# Substitutions in a nanobody designed against a ribosomal subunit interface protein

The target is a ribosomal subunit interface protein from Candidatus Doudnabacteria, possibly a single domain of it. The site is a largely helical surface that mixes nonpolar and charged side chains. The binder is a 112-residue nanobody (VHH), numbered sequentially along its chain rather than by an antibody scheme.

Target sequence: MNITIKTTNFKLTNAIREYVENKLKSLYRHSGKLQIARIELEFLETKHTGEKYRAEATVDAPHAVYRAESTMTDLYASIDTLIPKIVTQIEKNKEKSVSKNRKAQRELKAQQ

Starting binder sequence: EVQLVESGGGLVQAGGSLRLSCVASGILIRSNSMAWYRQPPGNERDWVATIGRSYTAYADSVKGRFTVSRDNAKNTLYLQMNSLEPEDTATYYCWDVNKLIWGQGTLVTVSS

This is the structural model for those sequences.
Amino acid sequence: MNITIKTTNFKLTNAIREYVENKLKSLYRHSGKLQIARIELEFLETKHTGEKYRAEATVDAPHAVYRAESTMTDLYASIDTLIPKIVTQIEKNKEKSVSKNRKAQRELKAQQ
Amino acid sequence: EVQLVESGGGLVQAGGSLRLSCVASGILIRSNSMAWYRQPPGNERDWVATIGRSYTAYADSVKGRFTVSRDNAKNTLYLQMNSLEPEDTATYYCWDVNKLIWGQGTLVTVSS
Repeated sequence: MNITIKTTNFKLTNAIREYVENKLKSLYRHSGKLQIARIELEFLETKHTGEKYRAEATVDAPHAVYRAESTMTDLYASIDTLIPKIVTQIEKNKEKSVSKNRKAQRELKAQQ
Repeated sequence: EVQLVESGGGLVQAGGSLRLSCVASGILIRSNSMAWYRQPPGNERDWVATIGRSYTAYADSVKGRFTVSRDNAKNTLYLQMNSLEPEDTATYYCWDVNKLIWGQGTLVTVSS
């Protein structure tokens, strides 16, 4: 899986890169069909809520694109909260595909 | 084999308190980000709280009422739930962010 990481308003340190890559490695183990992960990390300064970190992932698979966003006051919390949102989309897509295949097989058998 | 086993759920009156436990085996929770999620009857799983190595984070709906913690010696994640409301009724799940693994769940019912 090819991983790109973009940061805005703060420096991408080696520690941050490794943290993101380790989380995405676990995600790839969960679904080996993932091809490209584009990660955007942004430091936000707002007048209302103070400083926050936005994390966004766009993950490409052969027949799907998974996208999630999370914004927390801690960068690592934003990254951690992002992951299960992607996992949920992958699992819903996997259930949909399995159900479709079972239905198609039943229909083929019924016609024969 | 990695397993997460939740316990401590039950029936409680509104305004009451419960402490949920999640015992991990096959992994050491001290190295991972761990989270609590909940699934209200007939709804999707909602994020509740996450504990990382250097942070804790909470959903807005539970801030000030719930506290996530862990005991590394017992390899156990906790959720202290105070000032419980009927809207807190759900099956509560433990989640390992690094291994992408759910526990079996423990049911919390808050009566009015």

All structures and outcomes here are computed, with the effect of each substitution inferred from a predicted interface rather than measured.

In the starting model, the binder's CDR3 lies against two target helices. Trp95, Val97 and Leu100 provide packing, while Asn98 hydrogen-bonds to target Lys23 and Ser26. Ser33 in CDR1 and Tyr55 in CDR2 both hydrogen-bond to target Asp80. In the framework, Tyr37 and Trp47 rest on target Pro84 and Met72 respectively, and Glu44 forms a salt bridge with target Lys92.

Every substitution is in the binder, and each variant is compared with the parent sequence, the best design up to that point.

## Variant 1: p.Leu100Ile

Once p.Leu100Ile is made, the predicted interaction with the target is weakened. Isoleucine branches closer to the backbone than leucine, yet both pack against target Ser26, Leu27, His30 and Val87. Elsewhere, binder Ser33 loses its hydrogen bond to target Tyr19. That may contribute, but the contacts at position 100 do not explain the decline. Leu100 stays.

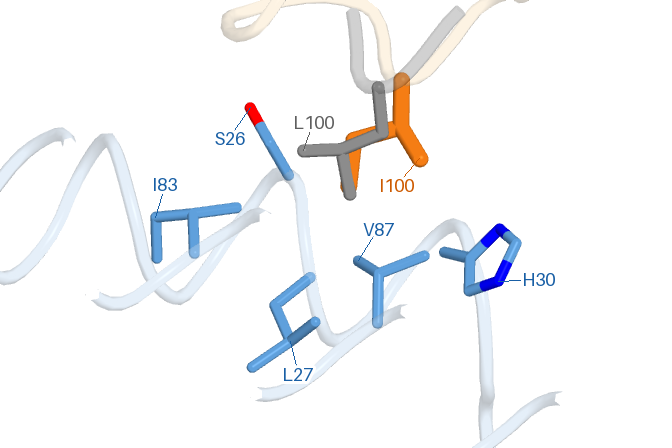
Close-up of p.Leu100Ile, with the old side chain in gray, the new one in orange, and target Ser26, Leu27, His30, Ile83 and Val87 in blue. These views use one predicted model apiece and draw its polar contacts as dashes; some don't hold up in repeat predictions, and the text doesn't count them.

## Variant 2: p.Ser33Pro, p.Tyr55Ile and p.Asn98Ser

Between the parent sequence and the variant with p.Ser33Pro, p.Tyr55Ile and p.Asn98Ser, the better predicted binder is the parent, by far. The variant has no reliable placement on the target.

In the parent, Ser33 hydrogen-bonds to target Tyr19 and Asp80, and Tyr55 lies over target Asp74, Tyr76 and Ala77 while also bonding to Asp80. Proline and isoleucine lack the hydroxyls for such bonds, and serine shortens the reach from position 98 to target Lys23. Any of these could be responsible, and none is kept.

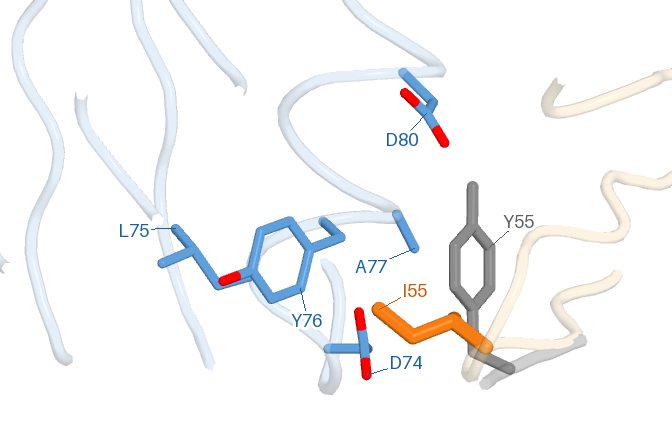
Position of p.Tyr55Ile near target Asp74, Tyr76, Ala77 and Asp80, with the variant laid onto the parent's pose.

## Variant 3: p.Asn98Asp

For p.Asn98Asp, the computed consequence is that binding improves. Asn98 in CDR3 offers target Lys23 a neutral hydrogen bond. Asp98 packs against that lysine and forms a salt bridge with it, while the backbone hydrogen bond to target Ser26 remains. The gain probably comes from adding a complementary charge with almost no change in size. This variant becomes the parent sequence.

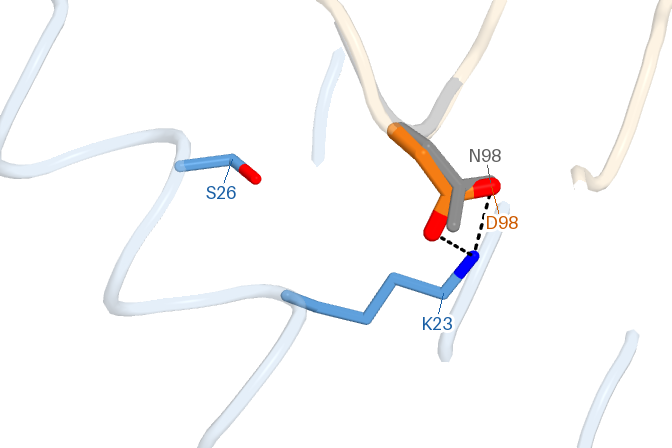
The p.Asn98Asp substitution beside target Lys23 and Ser26.

## Variant 4: p.Leu100Ile

The p.Leu100Ile change, now made alongside Asp98, is roughly neutral for predicted binding. Isoleucine keeps leucine's contacts with target Leu27, His30 and Val87 but trades Ser26 for Ile83. The contrast with variant 1 suggests that the effect of this small change in shape depends on the surrounding sequence. The parent keeps Leu100.

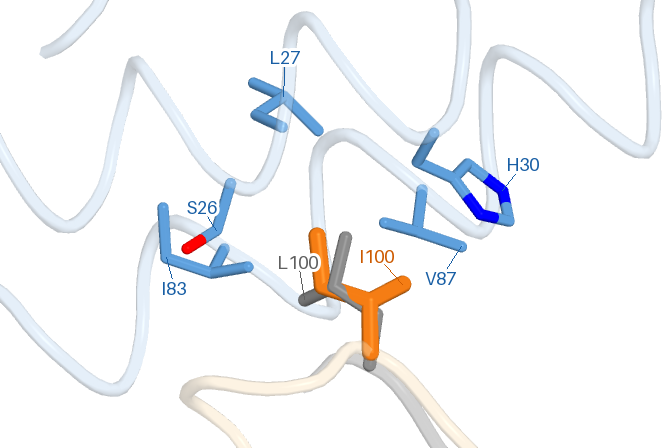
The p.Leu100Ile substitution among target Ser26, Leu27, His30, Ile83 and Val87.

## Variant 5: p.Arg30Ser, p.Lys99Asn and p.Leu100Glu

Carrying p.Arg30Ser, p.Lys99Asn and p.Leu100Glu, the binder is expected to attach far less firmly. No dependable complex emerges. Binder Arg30 and Lys99 have no stable target contacts in the parent, so suspicion falls on Glu100, which would bring a charge against nonpolar target Leu27 and Val87. Its effect is not isolated, however, and the parent sequence stands.

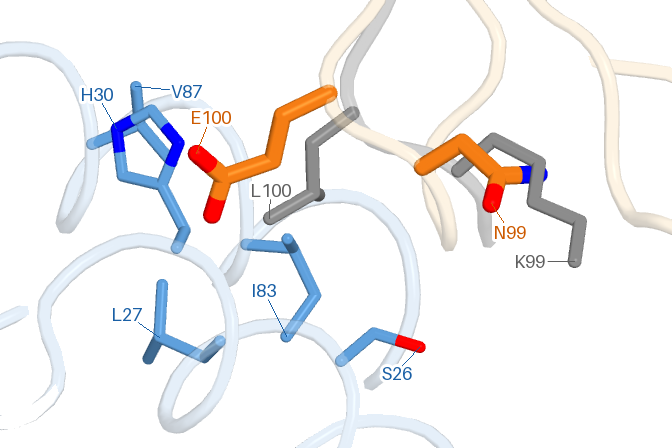
The p.Leu100Glu and p.Lys99Asn substitutions with target Ser26, Leu27, His30, Ile83 and Val87, the variant laid onto the parent's pose.

## Variant 6: p.Tyr55Asp, p.Ala57Val and p.Trp95Leu

With p.Tyr55Asp, p.Ala57Val and p.Trp95Leu in place, the modelled interaction is severely undermined. The binder's position becomes uncertain. Asp55 removes an aromatic ring and would set a negative charge near target Asp74 and Asp80, where repulsion is plausible. Ala57 only grazes target Ala77 in the parent, and Trp95 packs on target Pro84. The individual effects cannot be separated here, and the set is discarded.

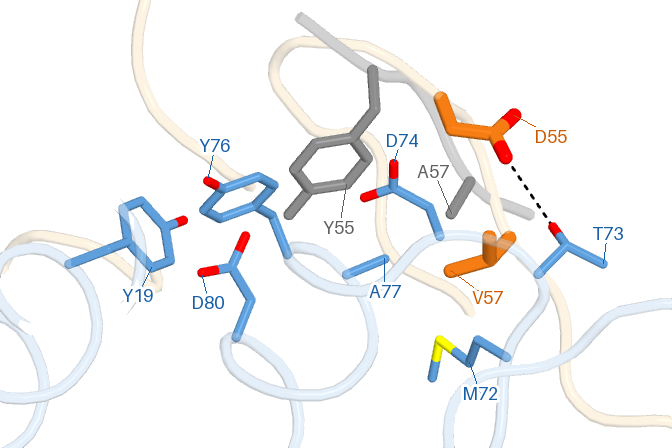
The p.Tyr55Asp and p.Ala57Val substitutions with target Met72, Asp74, Tyr76, Ala77 and Asp80.

## Variant 7: p.Thr50Ser, p.Tyr55Trp and p.Asp98Ser

Against the variant with p.Thr50Ser, p.Tyr55Trp and p.Asp98Ser, the parent sequence is predicted to be much the better binder. The variant yields no trustworthy arrangement. Thr50 in CDR2 has only marginal contact with target Asp80. Trp55 stays aromatic but is bulkier and lacks tyrosine's hydroxyl, and Ser98 cannot form the salt bridge to target Lys23. Either could be costly, and all three substitutions are dropped.

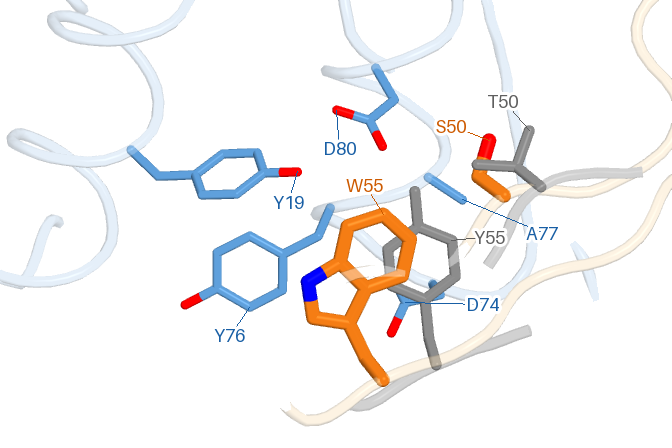
The p.Tyr55Trp and p.Thr50Ser substitutions with target Tyr19, Asp74, Tyr76, Ala77 and Asp80.

## Variant 8: p.Arg53Lys, p.Thr56Pro and p.Leu100Glu

For p.Arg53Lys, p.Thr56Pro and p.Leu100Glu together, predicted binding worsens sharply. The binding mode is unresolved. Arg53 and Thr56 in CDR2 do not consistently touch the target, although proline could distort their loop. As in variant 5, glutamate replaces the leucine that packs on target Leu27 and Val87. The repetition suggests, without proving, that a charge is unwelcome there. The parent is unchanged.

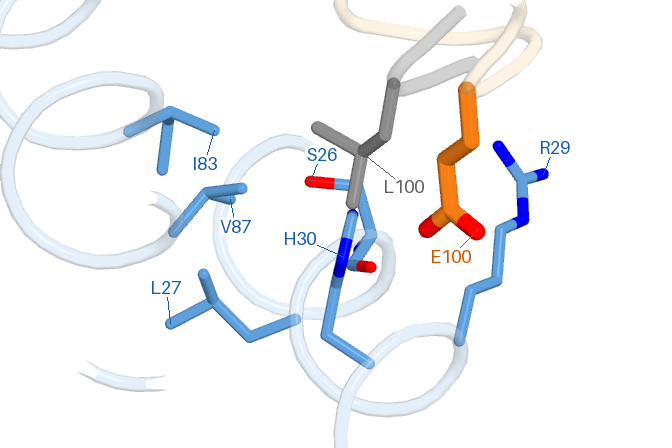
The p.Leu100Glu substitution near target Leu27, Arg29, His30, Ile83 and Val87.

## Variant 9: p.Ser33Arg, p.Tyr55Ile and p.Leu100Pro

The combination of p.Ser33Arg, p.Tyr55Ile and p.Leu100Pro greatly hurts predicted binding. The variant cannot be placed with confidence. Arginine may crowd the space beside target Asp80, isoleucine gives up tyrosine's ring and hydroxyl, and proline constrains CDR3 while reaching less far toward target Leu27 and Val87. With all of these contact positions altered, no single cause can be assigned. None is carried forward.

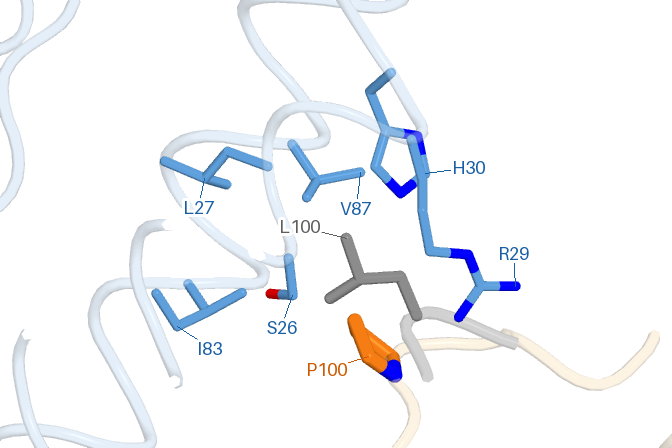
The p.Leu100Pro substitution near target Leu27, Arg29, His30, Ile83 and Val87.

## Variant 10: p.Trp95Leu

Carrying p.Trp95Leu alone, the binder is predicted to hold the target more firmly. Leu95 packs on target Pro84 just as Trp95 does, and binder Leu100 gains contact with target Ile83. A smaller nonpolar side chain may let CDR3 settle more closely against the helix. The result also suggests that the loss in variant 6 involves its CDR2 substitutions. Leu95 joins Asp98 in the parent sequence.

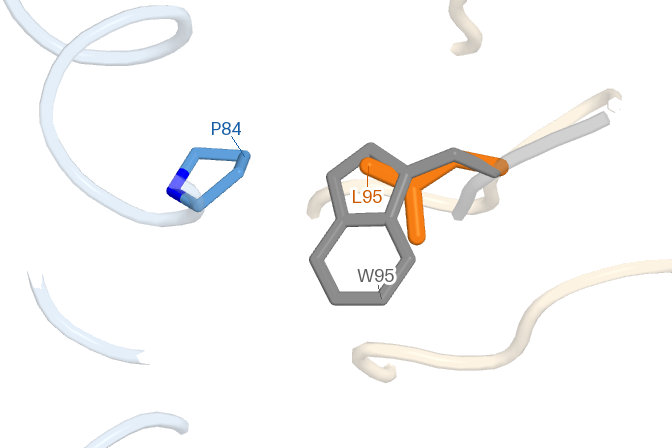
The p.Trp95Leu substitution beside target Pro84.

## Variant 11: p.Leu95Pro

Once p.Leu95Pro is introduced, the computed interaction is badly weakened. The packing of Leu95 on target Pro84 gives way to a model with no clear docking position. Proline is nonpolar too, but it is short, restricts the backbone and lacks an amide hydrogen, so it may disturb the base of CDR3. Leu95 is retained.

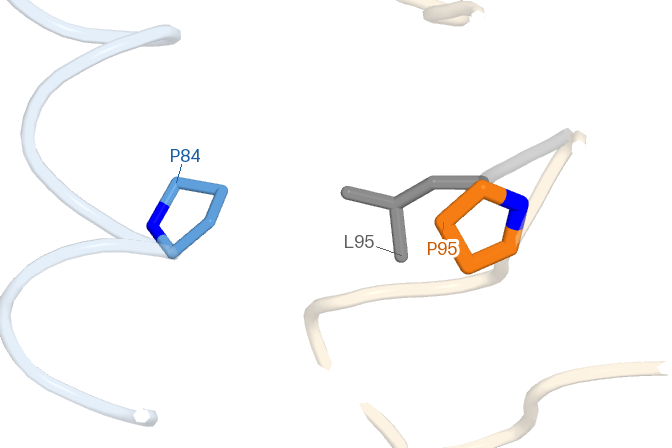
The p.Leu95Pro substitution near target Pro84, with the variant laid onto the parent's pose.

## Variant 12: p.Asp98Leu

Of the parent sequence and the p.Asp98Leu variant, the parent is by a wide margin the better predicted binder. Asp98 supplies the salt bridge to target Lys23 and a backbone hydrogen bond to target Ser26, whereas the leucine variant has no credible pose. Leucine is similarly branched but can neither pair with the lysine's charge nor accept a side-chain hydrogen bond, which likely explains the loss. Asp98 stays.

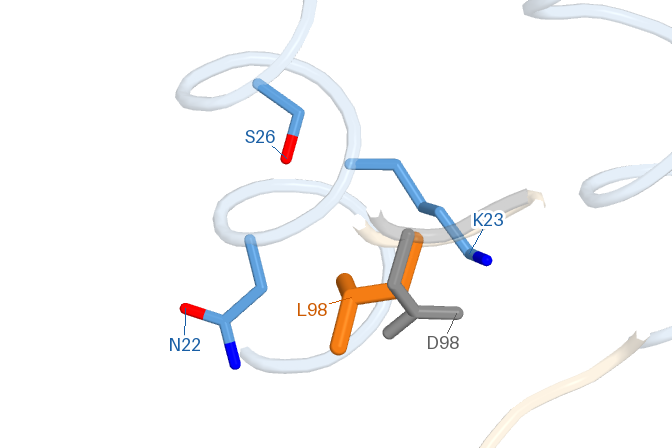
The p.Asp98Leu substitution with target Asn22, Lys23 and Ser26.

## Variant 13: p.Asn32Asp, p.Thr56Ile and p.Leu100Ile

For p.Asn32Asp, p.Thr56Ile and p.Leu100Ile together, modelled binding improves. Position 32 in CDR1 and position 56 in CDR2 lack stable target contacts both before and after. Ile100 packs on target Leu27, His30, Ile83 and Val87, as Leu100 now does in the parent. Elsewhere, binder Val97 gains contact with target Ile83, and binder Trp47 loses contact with target Thr81.

A small shift in seating is possible, but the contacts do not reveal which substitution helps, and Ile100 alone gave no predicted gain on earlier backgrounds. All three enter the parent sequence.

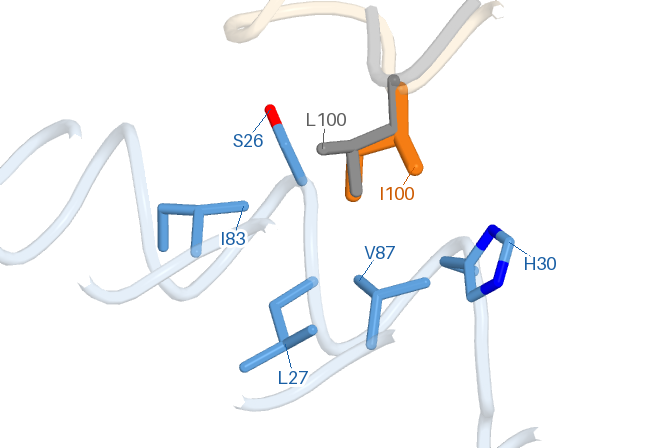
The p.Leu100Ile substitution with target Ser26, Leu27, His30, Ile83 and Val87.

## Variant 14: p.Ser33Tyr, p.Ser54Gly and p.Ile100Leu

The set p.Ser33Tyr, p.Ser54Gly and p.Ile100Leu strongly impairs predicted binding. No convincing complex is obtained. Ser54 only brushes target Asp74 and Tyr76, though glycine may loosen CDR2, and leucine at position 100 is accommodated in earlier parents. The likeliest cause is therefore Tyr33, a large ring replacing the small serine that bonds to target Asp80, but it is not tested alone. The parent stands.

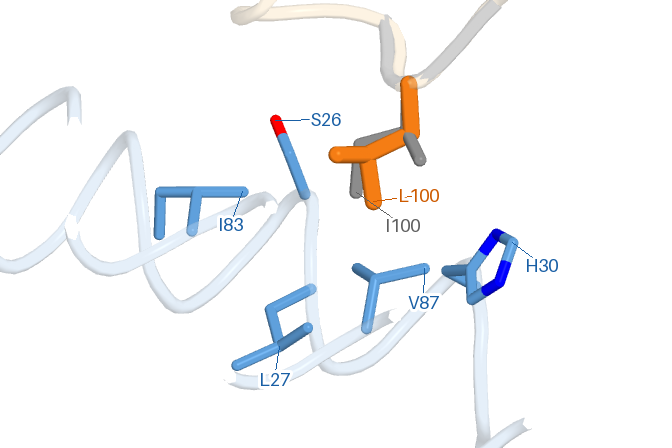
The p.Ile100Leu substitution near target Leu27, His30, Ile83 and Val87, with the variant laid onto the parent's pose.

## Variant 15: p.Asp98Ser

Carrying p.Asp98Ser, the binder is expected to attach much less firmly. Ser98 still hydrogen-bonds to target Lys23, but the salt bridge, the packing on that lysine and the backbone bond to target Ser26 all disappear. Polarity alone seems insufficient. Asparagine, with its longer side chain, keeps the Ser26 bond in the starting design, so both length and charge probably matter. Asp98 is kept.

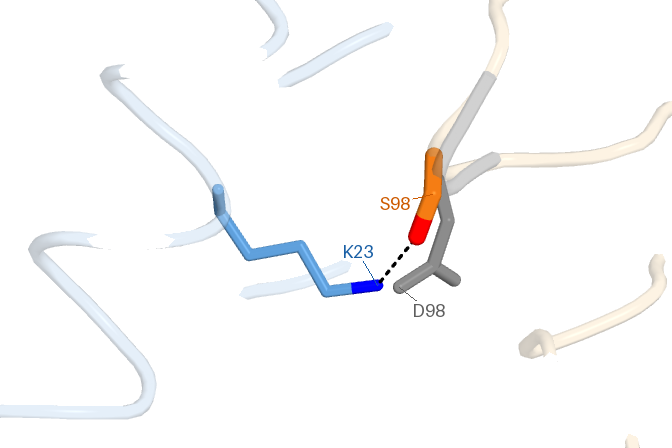
The p.Asp98Ser substitution beside target Lys23.

## Variant 16: p.Ser54Asn

Once p.Ser54Asn is made, the predicted interaction is essentially preserved. Ser54 sits at the fringe of the interface, skimming target Asp74 and Tyr76, and Asn54 makes no lasting contact. Those light contacts apparently contribute little. Without a gain, the parent keeps Ser54.

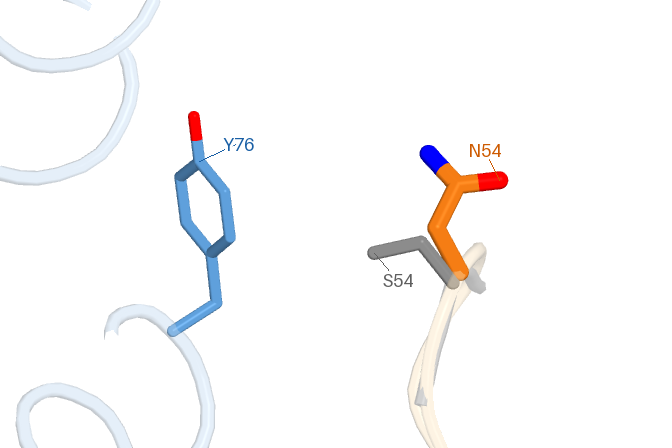
The p.Ser54Asn substitution near target Tyr76.

## Variant 17: p.Ser33Lys

Between the parent sequence and the p.Ser33Lys variant, the prediction heavily favors the parent. Ser33 hydrogen-bonds to target Asp80, and although lysine could in principle pair with that aspartate, the variant finds no reliable position. The long side chain may not fit, or may be repelled by nearby target Lys23. A need for a small hydrogen-bond donor would also be consistent with the proline, arginine and tyrosine variants. Ser33 stays.

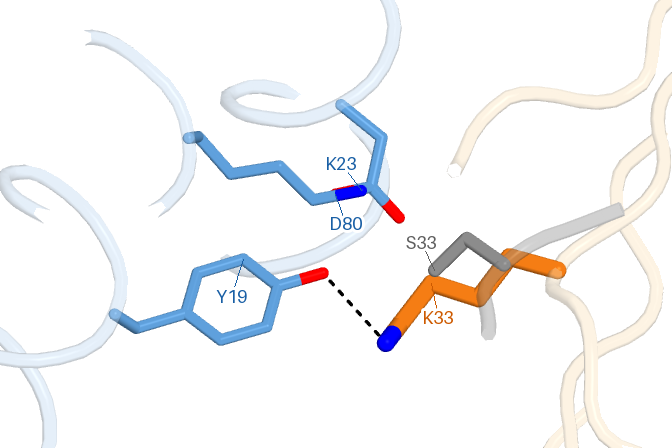
The p.Ser33Lys substitution with target Tyr19, Lys23 and Asp80.

## The resulting design

The best design overall is variant 13, which carries p.Asn32Asp, p.Thr56Ile, p.Trp95Leu, p.Asn98Asp and p.Leu100Ile. It is predicted to bind far better than the starting design, with a confidently modelled interface.

Final binder sequence: EVQLVESGGGLVQAGGSLRLSCVASGILIRSDSMAWYRQPPGNERDWVATIGRSYIAYADSVKGRFTVSRDNAKNTLYLQMNSLEPEDTATYYCLDVDKIIWGQGTLVTVSS

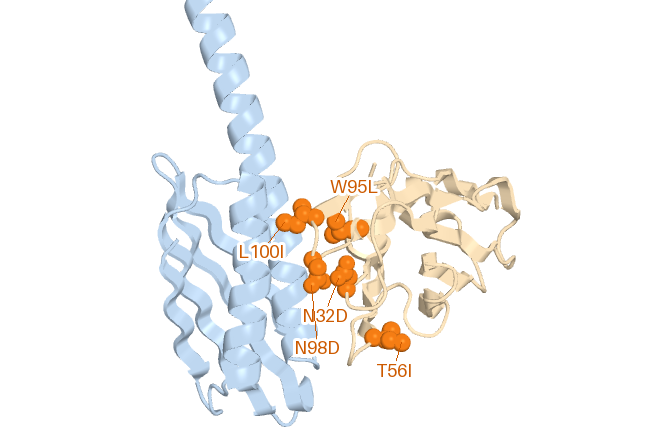
The whole final complex, with the target in pale blue, the binder in pale orange and the side chains that differ from the start as orange spheres.

## What this target wants from a binder

In CDR3, the predictions favor aspartate at binder position 98, where it pairs with target Lys23 and keeps a backbone hydrogen bond to target Ser26. Asparagine does less well, and serine and leucine are heavily disfavored. Around it they favor medium-sized aliphatic side chains. Leucine is preferred to tryptophan at position 95 against target Pro84, and isoleucine or leucine suits position 100 against target Leu27, His30, Ile83 and Val87, depending on the background.

Beside target Asp80, the predictions favor a small serine at binder position 33 and a tyrosine at 55, which also covers target Asp74, Tyr76 and Ala77. The case for tyrosine rests on its contacts and on combined substitutions only. Binder Val97, Tyr37 and Trp47 complete the packing but are never varied. Peripheral position 54 tolerates asparagine, while any benefit from Asp32 or Ile56 remains unassigned.

The clearest things to avoid, according to the predictions, are losing the acidic side chain at 98, proline at 95 and lysine at 33. Other bulky residues or proline at 33, and glutamate or proline at 100, also look unfavorable, though they appear only alongside other substitutions.